The site on this bacterial molybdopterin synthase sulfur carrier subunit posed a problem of mixed charge. It consisted largely of loops in which arginines lay close to aspartates and glutamates, so a side chain that complemented one residue risked repelling its neighbour. The binder was an antibody Fv. All structures and binding effects described here came from computation rather than experiment.

Target sequence: MATIRIPSTMRTLTRNQADVVIPGATVREVLANLDASYPGIGSKLLDERGAVRRYVNVFLNEDDIRALSELDTPVQDSDRLTLIPAMAGG

Starting Fv: VH: QVQLVQSGAEVKKPGASVKVSCKGSGYIFTIFDIHWVRQAPGQRLEWIGEILPKYGLPKYNQKFKGRVTLTVDISASTAYMELSSLRSEDTAVYYCARDEDTHALPIWGQGTLVTVSS VL: DVVMTQSPLSLPVTPGEPASISCRSSQSLLSSKNKNQLNWYLQKPGQSPQLLIYGASNRASGVPDRFSGSGSGTDFTLKISRVEAEDVGVYYCMQSLEAPYTFGQGTKVEIK

Numbering is sequential along each chain and follows no antibody scheme. In the starting model, the light chain and heavy-chain H103 held the target loop from L46 to G50. Heavy-chain acids met target R53 and R54, while CDR-H2 covered target D64, R66, A67 and E70. Each mutant was compared with its parent, the best design at that point.

Light-chain K33->R, in CDR-L1, was predicted to be beneficial. The lysine had rested against target L46, E48 and G50, and the arginine stayed against E48 and G50. The edit preserved the positive charge beside an acidic stretch, and the flat guanidinium group may have suited the loop surface, but no new contact explained the gain. This mutant became the parent.

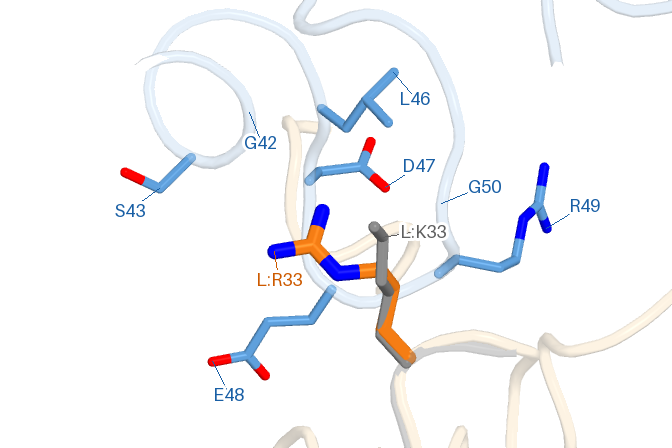
Light-chain K33->R beside target L46 to G50, with the old side chain in gray, the new one in orange and target residues in blue. Throughout, dashed lines are the polar contacts of just the one model drawn; the discussion ignores those that don't recur across predictions.

Combining heavy-chain D101->K and H103->V in CDR-H3 with light-chain Q37->Y in CDR-L1 was expected to reduce affinity sharply. In the parent, heavy-chain D101 formed a salt bridge with target R53 and a hydrogen bond to the R54 backbone. Heavy-chain H103 hydrogen-bonded to target D47 and R49, and light-chain Q37 lay against that same arginine. The mutant could not be placed reliably on the target. A lysine facing arginines and a valine unable to make side-chain hydrogen bonds were both plausible liabilities, though their effects could not be separated. The parent was kept.

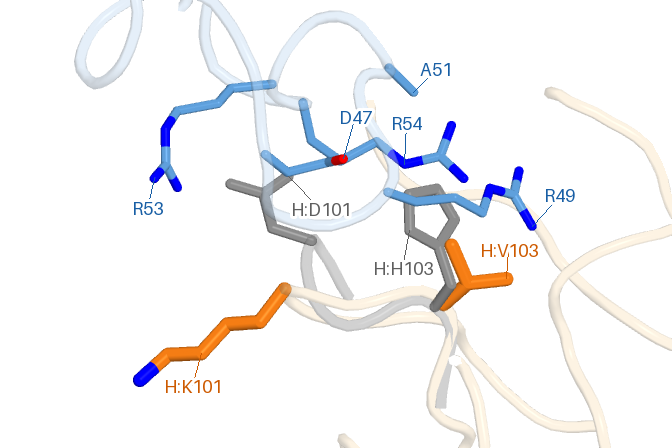
Heavy-chain D101->K and H103->V laid onto the parent's pose, near target D47, R49, R53 and R54.

Heavy-chain D33->N, in CDR-H1, was predicted to boost binding. The aspartate's salt bridge with target R54 became a hydrogen bond from a neutral amide of similar size. Heavy-chain D99 already paired with that arginine and other acids stood nearby, so removing a charge may have eased repulsion within the binder while preserving a polar contact. The edit was carried forward.

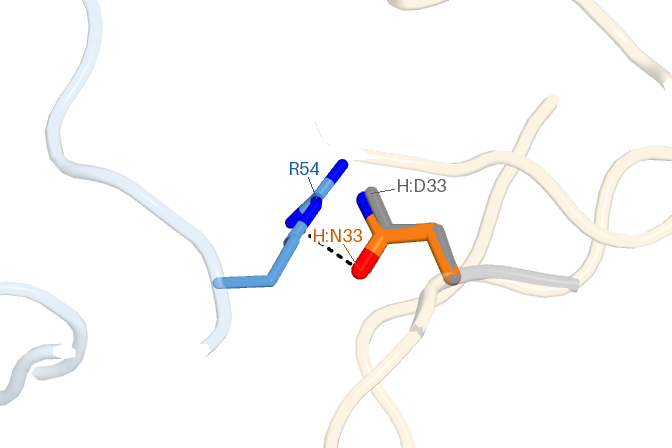
Heavy-chain D33->N with target R54.

A mutant carrying heavy-chain D101->R and light-chain R33->N and L97->Y was predicted to be strongly deleterious. Beforehand, light-chain R33 had touched target G50, and light-chain L97, in CDR-L3, had only grazed target R49. The new complex was too uncertain for contacts to be assigned. Heavy-chain position 101 had again turned positive opposite target R53 and R54, which suggested repulsion, although the light-chain edits could also have contributed. None of the three was retained.

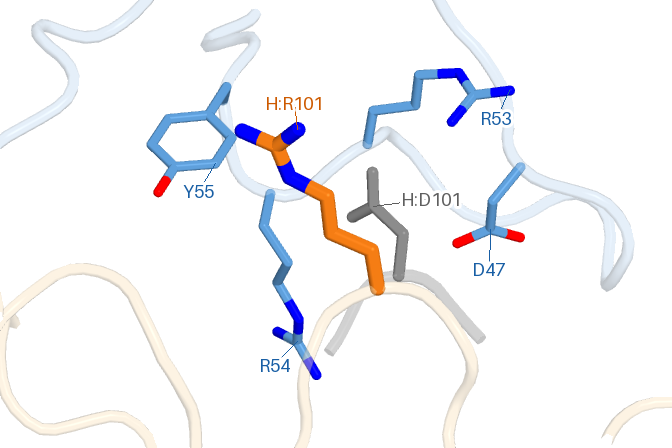
Heavy-chain D101->R superimposed on the parent's pose, with target D47, R53, R54 and Y55.

Heavy-chain K59->H in CDR-H2, made with light-chain S31->D and R33->Y in CDR-L1, was predicted to diminish binding greatly. Heavy-chain K59 was by then only marginally in contact with target E70, whereas light-chain S31 hydrogen-bonded to the backbone of target E48 and lay against R49. No dependable binding geometry emerged for the mutant. Adding an acid and removing a base near target D47 and E48 may have made CDR-L1 too negative, but no single edit could be blamed. The parent stood.

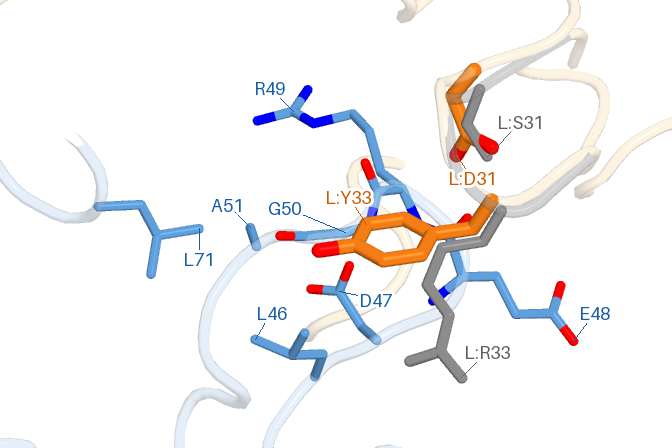
Light-chain S31->D and R33->Y laid onto the parent's pose, along target L46 to A51.

For heavy-chain I28->T, in CDR-H1, the predicted effect was neutral. The isoleucine had leaned on A88 and G89 at the target's C terminus, and the smaller, more polar threonine merely brushed G89 and G90. Hydrophobic contact with this probably flexible tail appeared to be worth little. Isoleucine stayed.

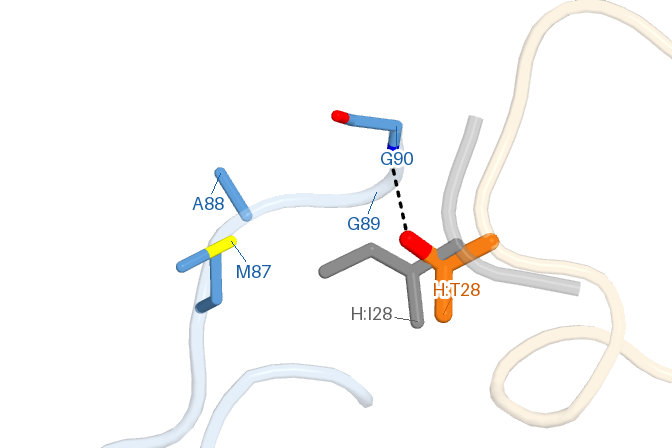
Heavy-chain I28->T beside target M87, A88, G89 and G90.

Heavy-chain E100->D, in CDR-H3, was expected to enhance affinity. Both acids made only glancing contact with target R54, so the contacts did not account for the difference. Aspartate holds the same charge closer to the backbone, which might have favored a useful loop conformation. The edit passed into the parent.

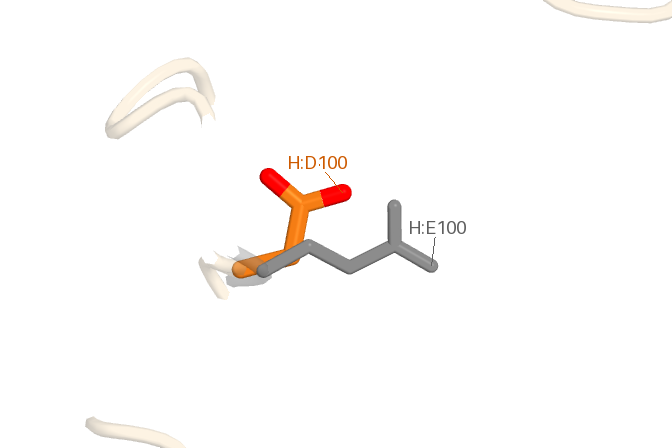
Heavy-chain E100->D, with no target residue near enough to be drawn.

With heavy-chain H103->Y, affinity was expected to fall steeply. The histidine had hydrogen-bonded to both target D47 and R49. Tyrosine lay against both but kept the hydrogen bond only to D47. Elsewhere, heavy-chain N33 lost its bond to target R54, heavy-chain D101 its packing against target R53, and light-chain R33 its contact with target L46. The compact imidazole, able to both donate and accept, seemed to fit between acid and arginine in a way the longer phenol could not without disturbing the interface. Histidine was retained.

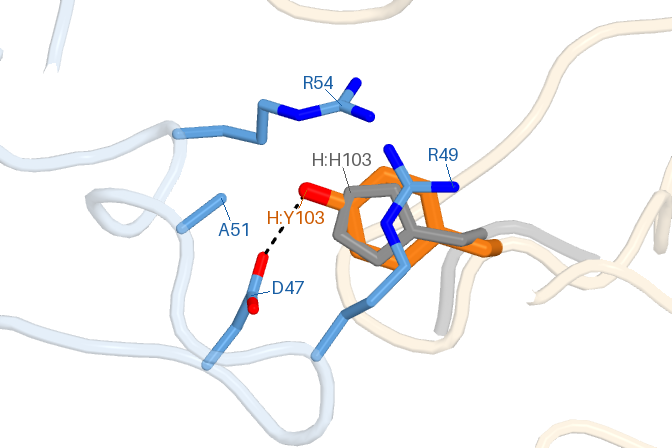
Heavy-chain H103->Y among target D47, R49, A51 and R54.

Light-chain S96->Q, in CDR-L3, was predicted to be highly deleterious. The serine had used its backbone to hydrogen-bond to target R49, while the glutamine scarcely reached that residue. Even a backbone bond can depend on side-chain size, and the extra bulk probably shifted the loop or the arginine. The edit was dropped.

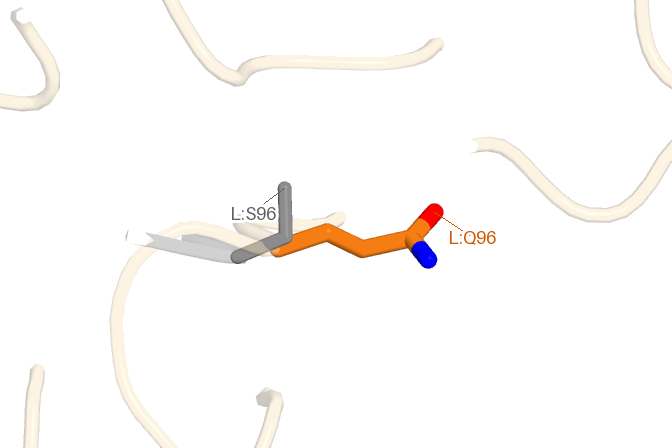
Light-chain S96->Q, with no target residue within drawing distance.

Heavy-chain I28->T, tried again on the parent that now carried heavy-chain D100, was predicted to be neutral. Contact with target A88 and G89 gave way to no consistent contact at all. Light-chain R33 also lost its packing against target L46 and a hydrogen bond it had acquired to the D47 backbone. The tail again appeared dispensable, and the parent was unchanged.

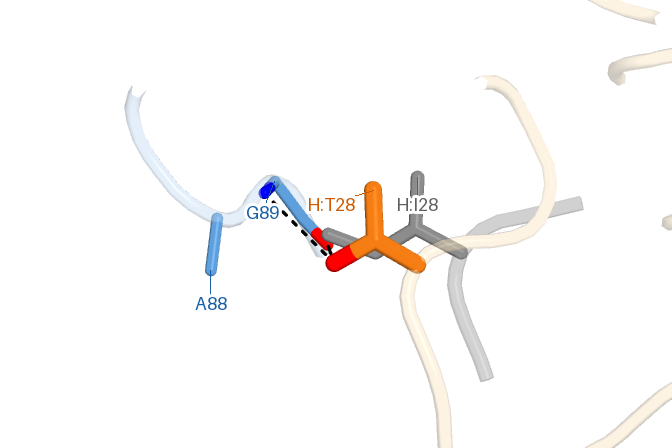
Heavy-chain I28->T near target A88 and G89.

Light-chain Q37->L was predicted to diminish binding. Leucine sat against target R49 just as glutamine had, so no lost contact explained the result. A polar amide may simply have been a better neighbour for the charged guanidinium than a branched hydrocarbon. Glutamine was kept.

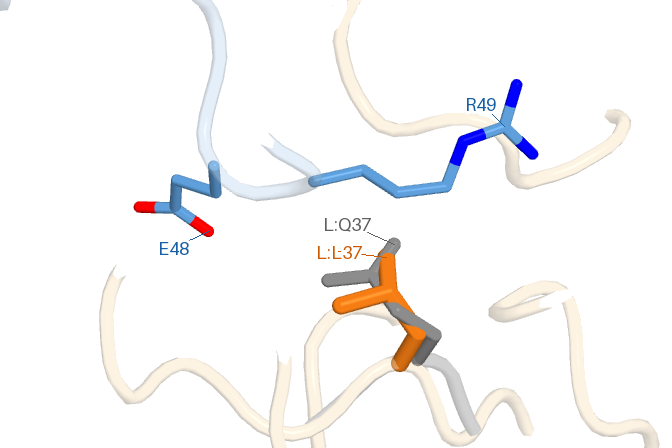
Light-chain Q37->L with target E48 and R49.

Heavy-chain L52->M and L57->K in CDR-H2, together with heavy-chain D101->E, were expected to enhance affinity. Methionine took over the leucine's packing against target R66. At position 57, where leucine had only skimmed target R66 and A67, lysine hydrogen-bonded to the backbones of target R66 and L68 and formed a salt bridge with E70. Glutamate at 101 preserved the interactions with target R53 and R54 but no longer sat close to the like charge of target D47.

Elsewhere in the heavy chain, D100 gained a backbone hydrogen bond to target R54, N33 lost its bond to that arginine, and I28 left target A88. The lysine's polar contacts and the relief of repulsion were both reasonable sources of the gain, but neither was tested alone. All three edits were carried forward.

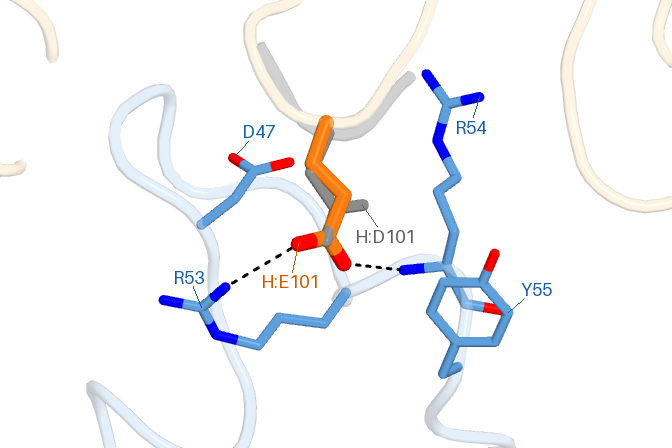
Heavy-chain D101->E with target D47, R53, R54 and Y55.

Heavy-chain D100->P was predicted to diminish binding severely. The backbone hydrogen bond to target R54 vanished, and proline made no lasting target contact. Heavy-chain K57 lost its salt bridge with target E70, and light-chain R33 its bond to the target D47 backbone. New packing of heavy-chain I31 against target R54 and a salt bridge from light-chain R33 to target D35 did not compensate. Proline's constrained backbone may have reshaped CDR-H3 and shifted the whole Fv. The parent was retained.

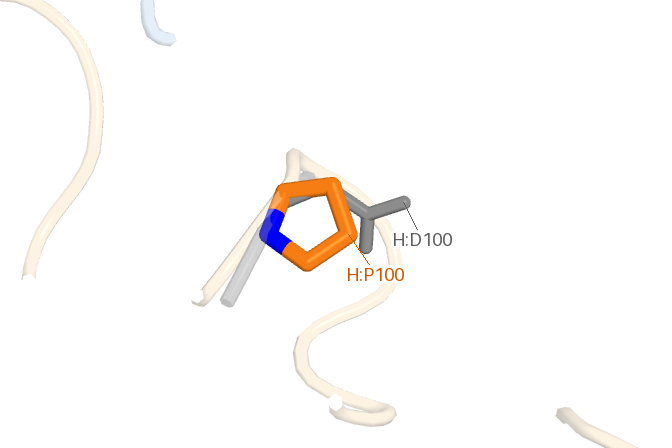
Heavy-chain D100->P, with no target residue close enough to appear.

At the same position, heavy-chain D100->M was predicted to be strongly deleterious. Methionine only brushed target R54 and lacked the backbone bond, although heavy-chain H103 gained a hydrogen bond to that arginine. Since glutamate, proline and methionine had each fared worse than aspartate, a short acidic side chain seemed to support this loop best. The edit was not kept.

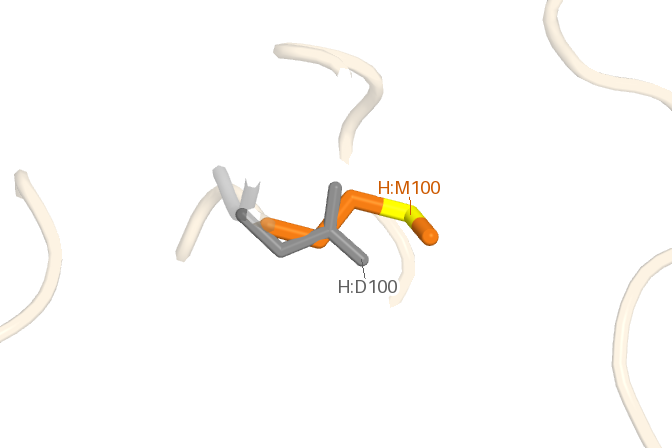
Heavy-chain D100->M, with no target residue in drawing range.

Heavy-chain Y55->E and K57->N in CDR-H2, combined with light-chain R33->I, were expected to reduce affinity greatly. In the parent, heavy-chain Y55 hydrogen-bonded to target D64 and lay across D64, R66 and A67, while heavy-chain K57 engaged target E70 and the backbones of R66 and L68. Light-chain R33 rested on target L46, E48 and G50 and bonded to the D47 backbone. How the mutant sat on the target could not be modelled with any certainty. An acid facing target D64 and the loss of two basic side chains could each have contributed, but their shares could not be told apart. The parent remained.

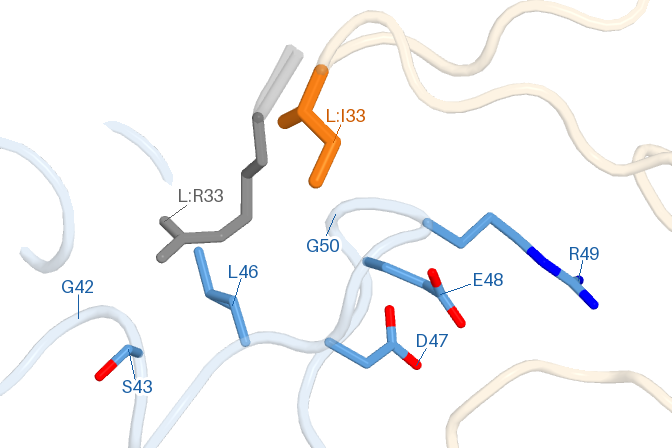
Light-chain R33->I beside target G42, S43 and L46 to G50.

The best design overall carried light-chain K33->R and heavy-chain D33->N, L52->M, L57->K, E100->D and D101->E. It was predicted to bind far better than the starting Fv, and its interface was modelled with confidence.

Final Fv: VH: QVQLVQSGAEVKKPGASVKVSCKGSGYIFTIFNIHWVRQAPGQRLEWIGEIMPKYGKPKYNQKFKGRVTLTVDISASTAYMELSSLRSEDTAVYYCARDDETHALPIWGQGTLVTVSS VL: DVVMTQSPLSLPVTPGEPASISCRSSQSLLSSRNKNQLNWYLQKPGQSPQLLIYGASNRASGVPDRFSGSGSGTDFTLKISRVEAEDVGVYYCMQSLEAPYTFGQGTKVEIK

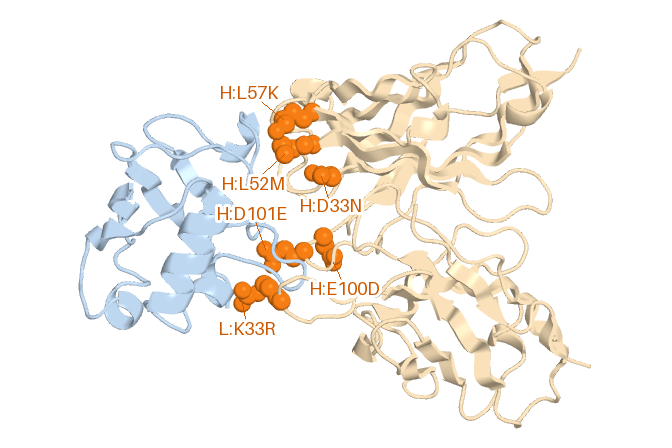
The final complex, with the target in pale blue, the binder in pale orange and side chains that differ from the start as orange spheres.

The predictions favored a binder organized around the target's arginines. Target R49 was best served by polar neighbours of the appropriate size: heavy-chain H103, which also reached target D47, and light-chain S31, Q37, S96 and Y101. Arginine was preferred at light-chain 33, along the same target loop. Target R53 and R54 called for the acidic heavy-chain run of D99, D100 and E101, with aromatic packing from heavy-chain F32 and a neutral amide at heavy-chain 33. Across target D64 to E70, the favored design offered lysines at heavy-chain 54 and 57 to the acids and laid heavy-chain M52 and Y55 against target R66.

The models disfavored tyrosine at heavy-chain 103, added bulk at light-chain 96, leucine at light-chain 37 and every alternative to aspartate tried at heavy-chain 100. On the weaker evidence of combined edits, they also argued against a positive charge at heavy-chain 101, an acid at heavy-chain 55 and a more acidic CDR-L1. Packing against the target's C-terminal tail offered little predicted benefit.